# A minibinder against muconolactone D-isomerase

Our target is muconolactone D-isomerase from Pseudonocardiaceae.

Target sequence: MNYLVTGTPTGRLLDLPADDRDALMAREREVATALISGGVIVWMWRLPDTDTSVTVWDAESTEALTAHLESLPVFPYTDVEVTELAAHPAFPAPLHAAPRG

Starting binder: SLGDFEDLSEEEMEIAEEIAEKLEEAESKDEVTNVFANAVGNYEAETVLKIKDYLMEKLEELIEEEEDPERRELLEKTYEIVERNYDRLEELNQ

The two are predicted to dock like this:
Amino acid sequence: MNYLVTGTPTGRLLDLPADDRDALMAREREVATALISGGVIVWMWRLPDTDTSVTVWDAESTEALTAHLESLPVFPYTDVEVTELAAHPAFPAPLHAAPRG
Amino acid sequence: SLGDFEDLSEEEMEIAEEIAEKLEEAESKDEVTNVFANAVGNYEAETVLKIKDYLMEKLEELIEEEEDPERRELLEKTYEIVERNYDRLEELNQ
Repeated sequence: MNYLVTGTPTGRLLDLPADDRDALMAREREVATALISGGVIVWMWRLPDTDTSVTVWDAESTEALTAHLESLPVFPYTDVEVTELAAHPAFPAPLHAAPRG
Repeated sequence: SLGDFEDLSEEEMEIAEEIAEKLEEAESKDEVTNVFANAVGNYEAETVLKIKDYLMEKLEELIEEEEDPERRELLEKTYEIVERNYDRLEELNQ
């Protein structure tokens, strides 16, 4: 199933000491990259001139999605909204065949 | 070569064995991805990179020994996800 996730950092993130925030964001990048590489985060954008993220996720359930969101180091510092998405019949299936070699 | 990981410390071997067990128990793409996400979130990238060969060889062994076609297909998908994650982690740490 696909989910639209909107995440807005709270003031608690900015209240962290700079070194702690930098370390958190470095871990965030690594965890998010694992979710991307695992095919769980499919699309990632940021609203212009904000720190709000807009992402599309592919997870087997809302429970699985919640576990993924909770694995992100920034999750305790983020206001998250989740909207379930259905396939649009006008959108063709993506080409994803990657030849080996 | 099974069990030939002399470059891993005792602590690194314990981490590798813990992650391998979680990967073996995973039943979906989501669970596999969550195991790897938690690993990079909890450990230094250097540590996670250092245990790659252990994890990949363990998964190959599990695939080879598995007789149930559905379980074998799940393990093969696990292998692909873990391999892709390592490819990306290596790129980020170049």

Every structure and binding effect here is computed, and none is measured.

## Around the target's E60 and S37

We begin with S to T at position 28 of the binder, and the variant scores below its parent, the starting design. S28 sits in a loop and hydrogen-bonds to the target's E60. With threonine, the complex has no reliable pose. The hydroxyl is still there, so the contacts don't explain the drop.

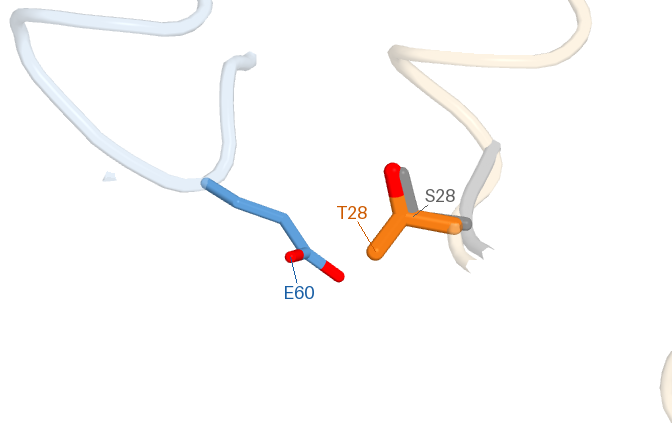
S to T at position 28 near the target's E60, with the old side chain gray, the new one orange and target residues blue, as in all the close-ups. Throughout, dashed lines are the polar contacts of just the one model drawn; the text goes by what most predictions agree on, which may be fewer bonds.

With R to A at position 88, the modelled interaction gets stronger. The arginine, on the binder's helix 4, rests against the target's T33, while alanine only grazes T33 and S37. Perhaps a long, flexible side chain costs more to accommodate here than its contact repays. This variant becomes the parent.

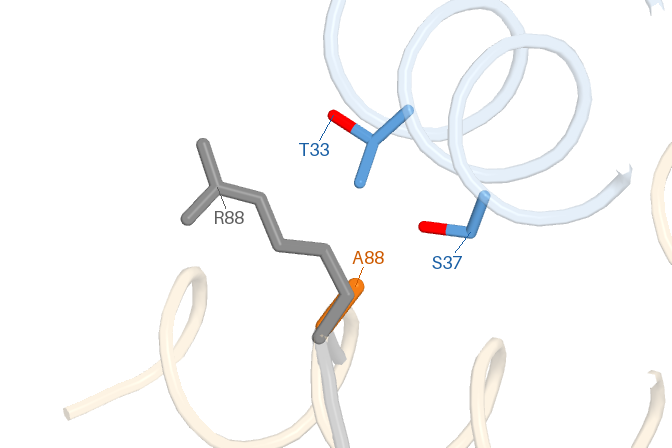
R to A at position 88, beside the target's T33 and S37.

One turn back along that helix, R to Y at position 84 scores far below the parent. R84 hydrogen-bonds to the backbone of the target's S37, and the tyrosine variant has no trustworthy placement. Arginine offers hydrogen-bond donors on a flexible arm, which a rigid ring probably cannot imitate.

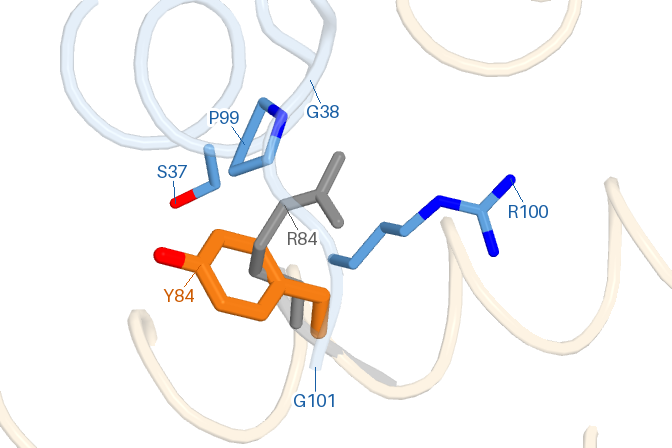
R to Y at position 84, with the target's S37, G38 and R100 among the residues drawn.

Now take D to S at position 30, on helix 2. The modelled interaction gets much weaker. D30 nestles against the target's A59, E60, A64 and H68, and hydrogen-bonds to H68 and the E60 backbone. Serine removes a like charge near E60, yet no dependable pose remains. The aspartate's fit and hydrogen bonds seem to outweigh that repulsion.

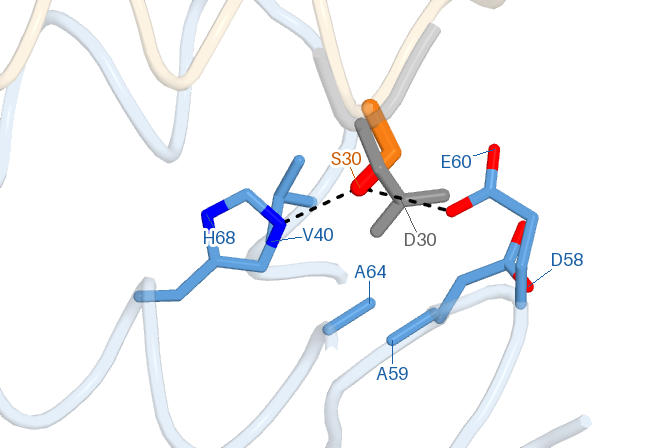
D to S at position 30, among target residues including A59, E60, A64 and H68.

## Across helices 2, 3 and 4

The next variant combines G to Q at position 41, N to Q at position 42 and N to K at position 85. It scores far below the parent. On helix 2, the backbone of G41 hydrogen-bonds to the target's R27, and N42 has no lasting contact. On helix 4, N85 lies against the target's A34 and S37. The variant's pose is too uncertain to read, and we cannot assign the loss to one edit.

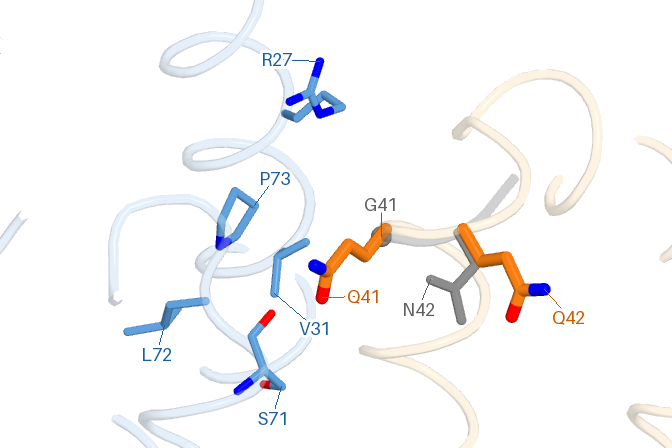
G to Q at position 41 and N to Q at position 42, near the target's R27, V31 and S71.

Together, D to Y at position 30, G to P at position 41 and R to M at position 84 make the modelled interaction much weaker. All three original residues hydrogen-bond to the target, and the variant finds no convincing pose. Tyrosine may be too bulky for the aspartate's site, proline tends to disrupt helices, and methionine lacks arginine's donors. Any of these could contribute.

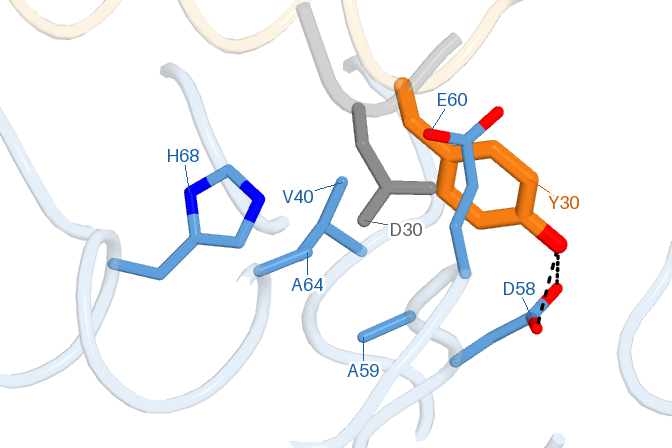
D to Y at position 30, with the target's A59, E60, A64 and H68.

What about D to E at position 30, A to L at position 37 and A to S at position 88? This variant also lands far below the parent, with its placement unresolved. Glutamate keeps the charge but pushes it farther out, possibly past the aspartate's hydrogen-bond partners. Leucine may crowd the spot where the binder's A37 meets the target's L35, and serine adds polarity at a marginal contact. These effects cannot be separated.

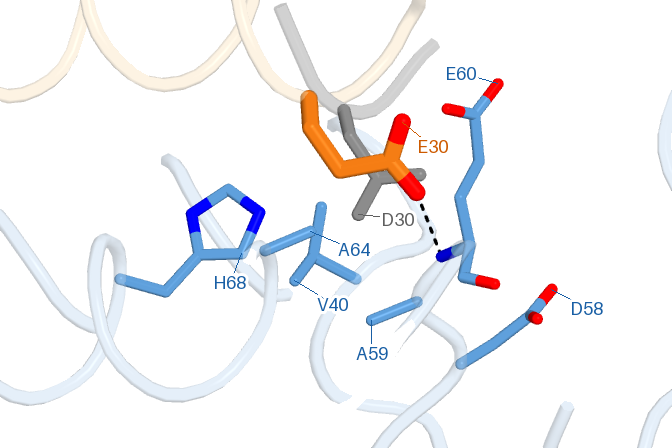
D to E at position 30, shown with the target's A59, E60, A64 and H68.

On helix 3, A to G at position 45 weakens the modelled interaction. Both residues just brush the target's E30, so the contacts say little. Glycine favors a helix less than alanine does, and the cost may lie within the binder's own fold.

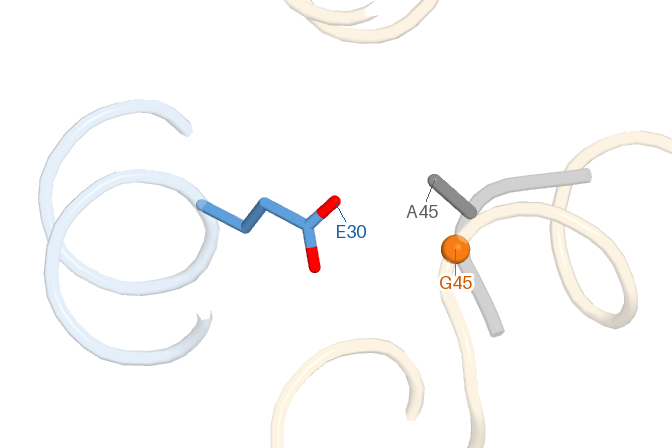
A to G at position 45, next to the target's E30.

We then have N to Q at position 38, R to W at position 84 and A to F at position 88, which score far below the parent. N38, on helix 2, hardly reaches the target's S71. The other two edits put large rings on helix 4, where R84 bonds to the target's S37 and A88 skims T33 and S37. No credible pose emerges. Crowding or the loss of arginine is plausible, though neither is isolated here.

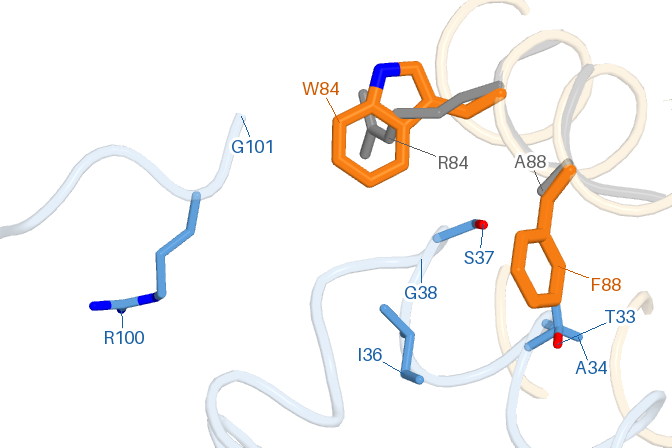
R to W at position 84 and A to F at position 88, laid onto the parent's pose near the target's T33, A34, S37 and G38.

## Along helix 2

Consider K to R at position 29, N to E at position 38 and G to K at position 41. The modelled interaction gets stronger, and all three edits pass into the new parent.

The binder's R29 keeps the lysine's salt bridge to the target's D58 and its hydrogen bond to the G39 backbone. It adds a bond to the D58 backbone and now leans on the target's V40, as suits a broad group with several donors. At the other end of the helix, E38 and K41 both settle against the target's S71, and K41 bonds to the E70 backbone.

The backbone bond from position 41 to the target's R27 goes, while one from the binder's Y43 appears. The binder's T33 also loses its bond to the target's G38 backbone. The gain belongs to the three edits as a set.

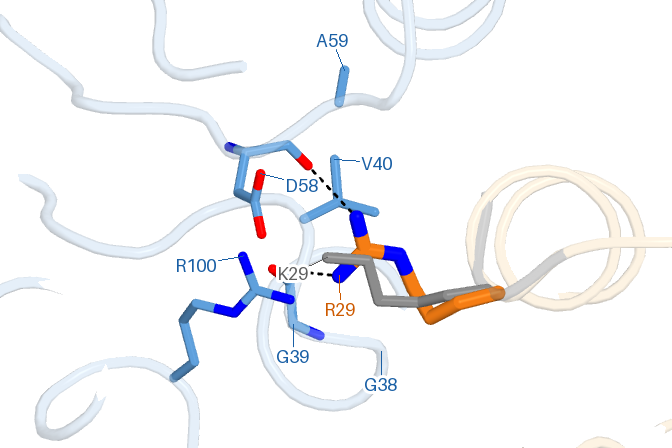
K to R at position 29, with the target's G38, G39, V40 and D58.

E to S at position 31 scores about level with the parent. The glutamate sits near the like charge of the target's E60, which serine scarcely contacts. Meanwhile, the binder's V40 loses a backbone hydrogen bond to the target's R27. The two effects may cancel, or both may be small. We keep the parent.

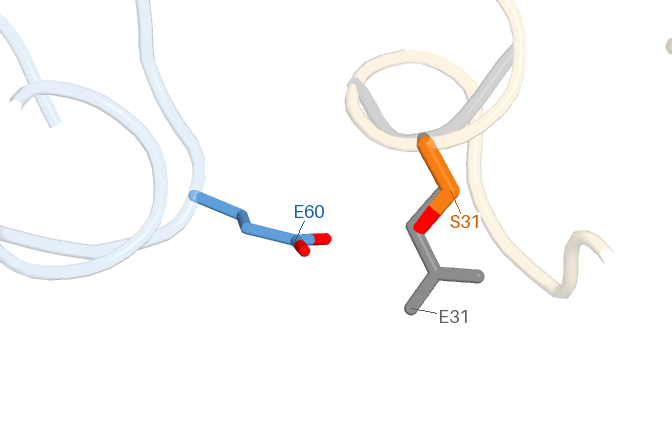
E to S at position 31, near the target's E60.

After K to S at position 41, the modelled interaction is much weaker. Serine makes the backbone bond to the target's R27 that glycine once made, but gives up the lysine's contacts with E70 and S71. The binder's E38 comes away from S71 too. This single edit suggests that lysine's reach and charged tip matter in this parent.

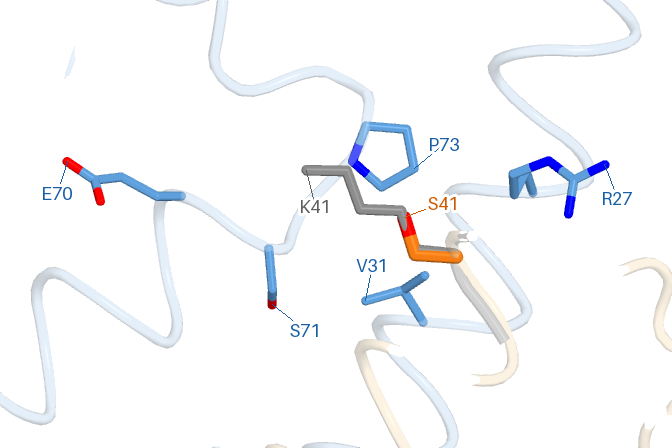
K to S at position 41, with the target's R27, E70 and S71.

F to E at position 36 scores above the parent and is carried forward. Either side chain makes only glancing contact with the target's A34, so the visible changes are elsewhere. The binder's R29 gains a hydrogen bond to the target's G38 backbone, and on helix 4, I81 and N85 gain contacts with the target's G38 and S37, respectively. The binder's E31 is no longer close to the target's E60, although E38 loses its contact with S71. Removing the ring may let the helices seat differently.

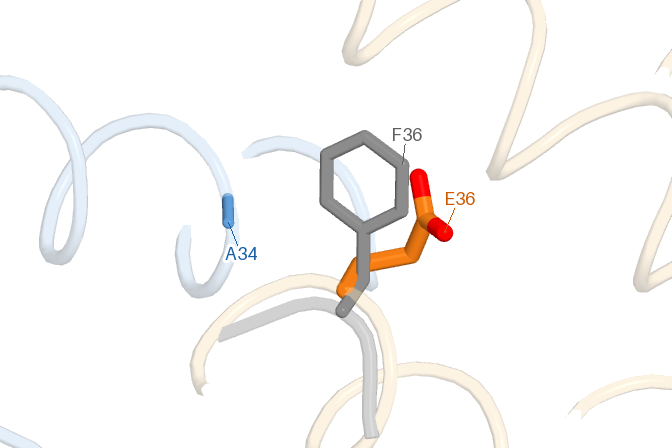
F to E at position 36, beside the target's A34.

## The loops flanking helix 2

We return to S to T at position 28, and on this parent the modelled interaction is essentially unchanged. Threonine keeps the hydrogen bond to the target's E60 and also rests against it. The same edit hurt the starting design, so its effect appears to depend on the surrounding interface. The parent keeps its serine.

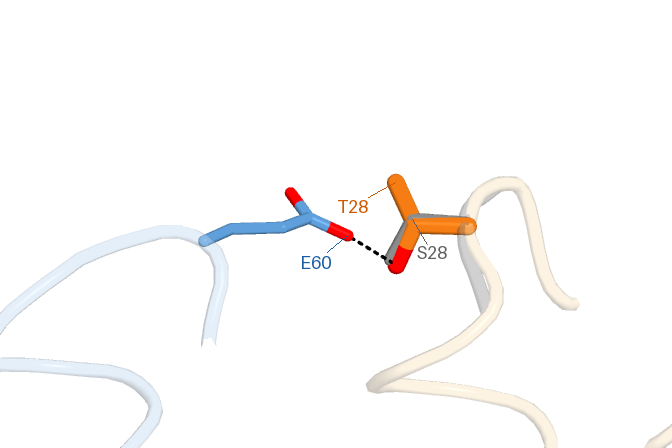
S to T at position 28, alongside the target's E60.

In the loop after the helix, Y to H at position 43 scores below the parent. The backbone of Y43 hydrogen-bonds to the target's R27, whereas histidine is only just in contact. Since that bond uses the backbone, the tyrosine ring probably helps indirectly by positioning the loop.

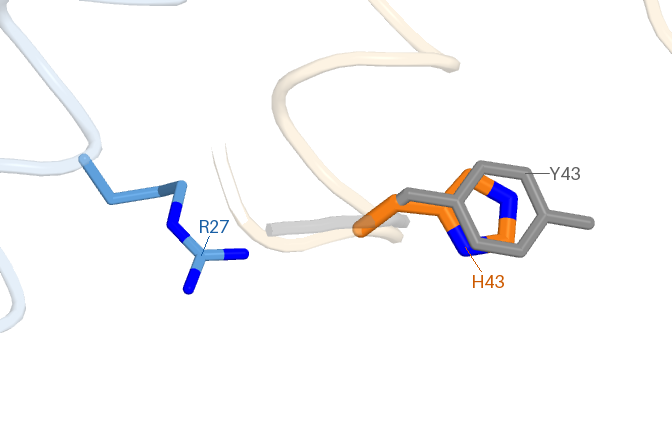
Y to H at position 43, near the target's R27.

With S to I at position 28, R to E at position 84 and L to V at position 89, the modelled interaction gets much weaker, and the pose is in doubt. Isoleucine has no hydroxyl for the target's E60. Glutamate cannot donate arginine's hydrogen bond to the S37 backbone. Valine shortens a helix 4 side chain that lies against the target's E30. Each is a possible cause.

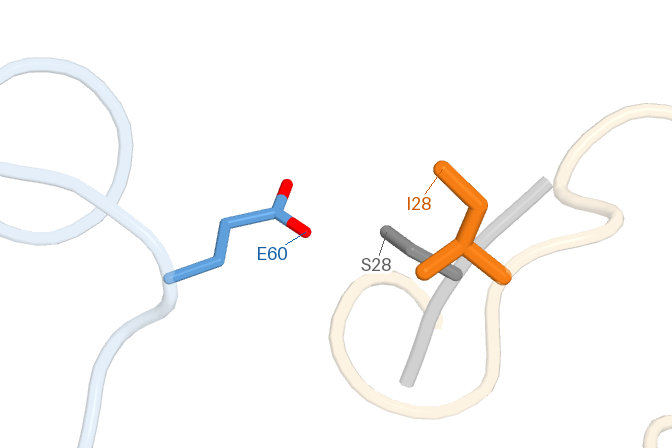
S to I at position 28, laid onto the parent's pose beside the target's E60.

## What this target wants from a binder

The best design carries K to R at position 29, F to E at position 36, N to E at position 38, G to K at position 41 and R to A at position 88. It scores far above the start, with a confidently predicted interface.

Its sequence is: SLGDFEDLSEEEMEIAEEIAEKLEEAESRDEVTNVEAEAVKNYEAETVLKIKDYLMEKLEELIEEEEDPERRELLEKTYEIVERNYDALEELNQ

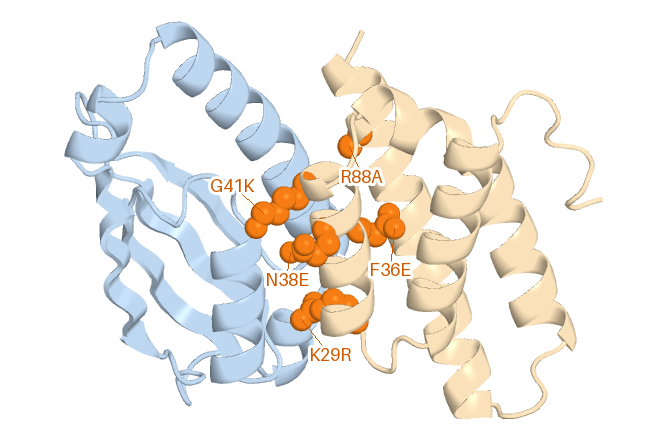
The final complex, with the target pale blue, the binder pale orange and side chains that differ from the start as orange spheres.

The predictions favor polar side chains that can reach the target's exposed backbone. That means aspartate at binder position 30 for E60 and H68, lysine at 41 for E70, and arginine at 84 for S37. A single replacement at any of these is very costly in the models. Arginine at 29 fits the same pattern and pairs with the target's D58, though it is never tested alone.

Around these anchors, the predictions favor a small residue at 88, glutamate over phenylalanine at 36, alanine over glycine at 45, and tyrosine over histidine at 43. Serine or threonine at 28 can bond to the target's E60, with serine the safer choice. The binder's T33 and A37 cover the target's L35, and its E44 forms a salt bridge with the target's R27, but none of the three is probed on its own.

The predictions argue against shortening the side chains at 30 or 41, or putting a ring at 84. They also give little reason to remove a charge merely because a like charge is nearby: that brings no gain at 31 and a large loss at 30.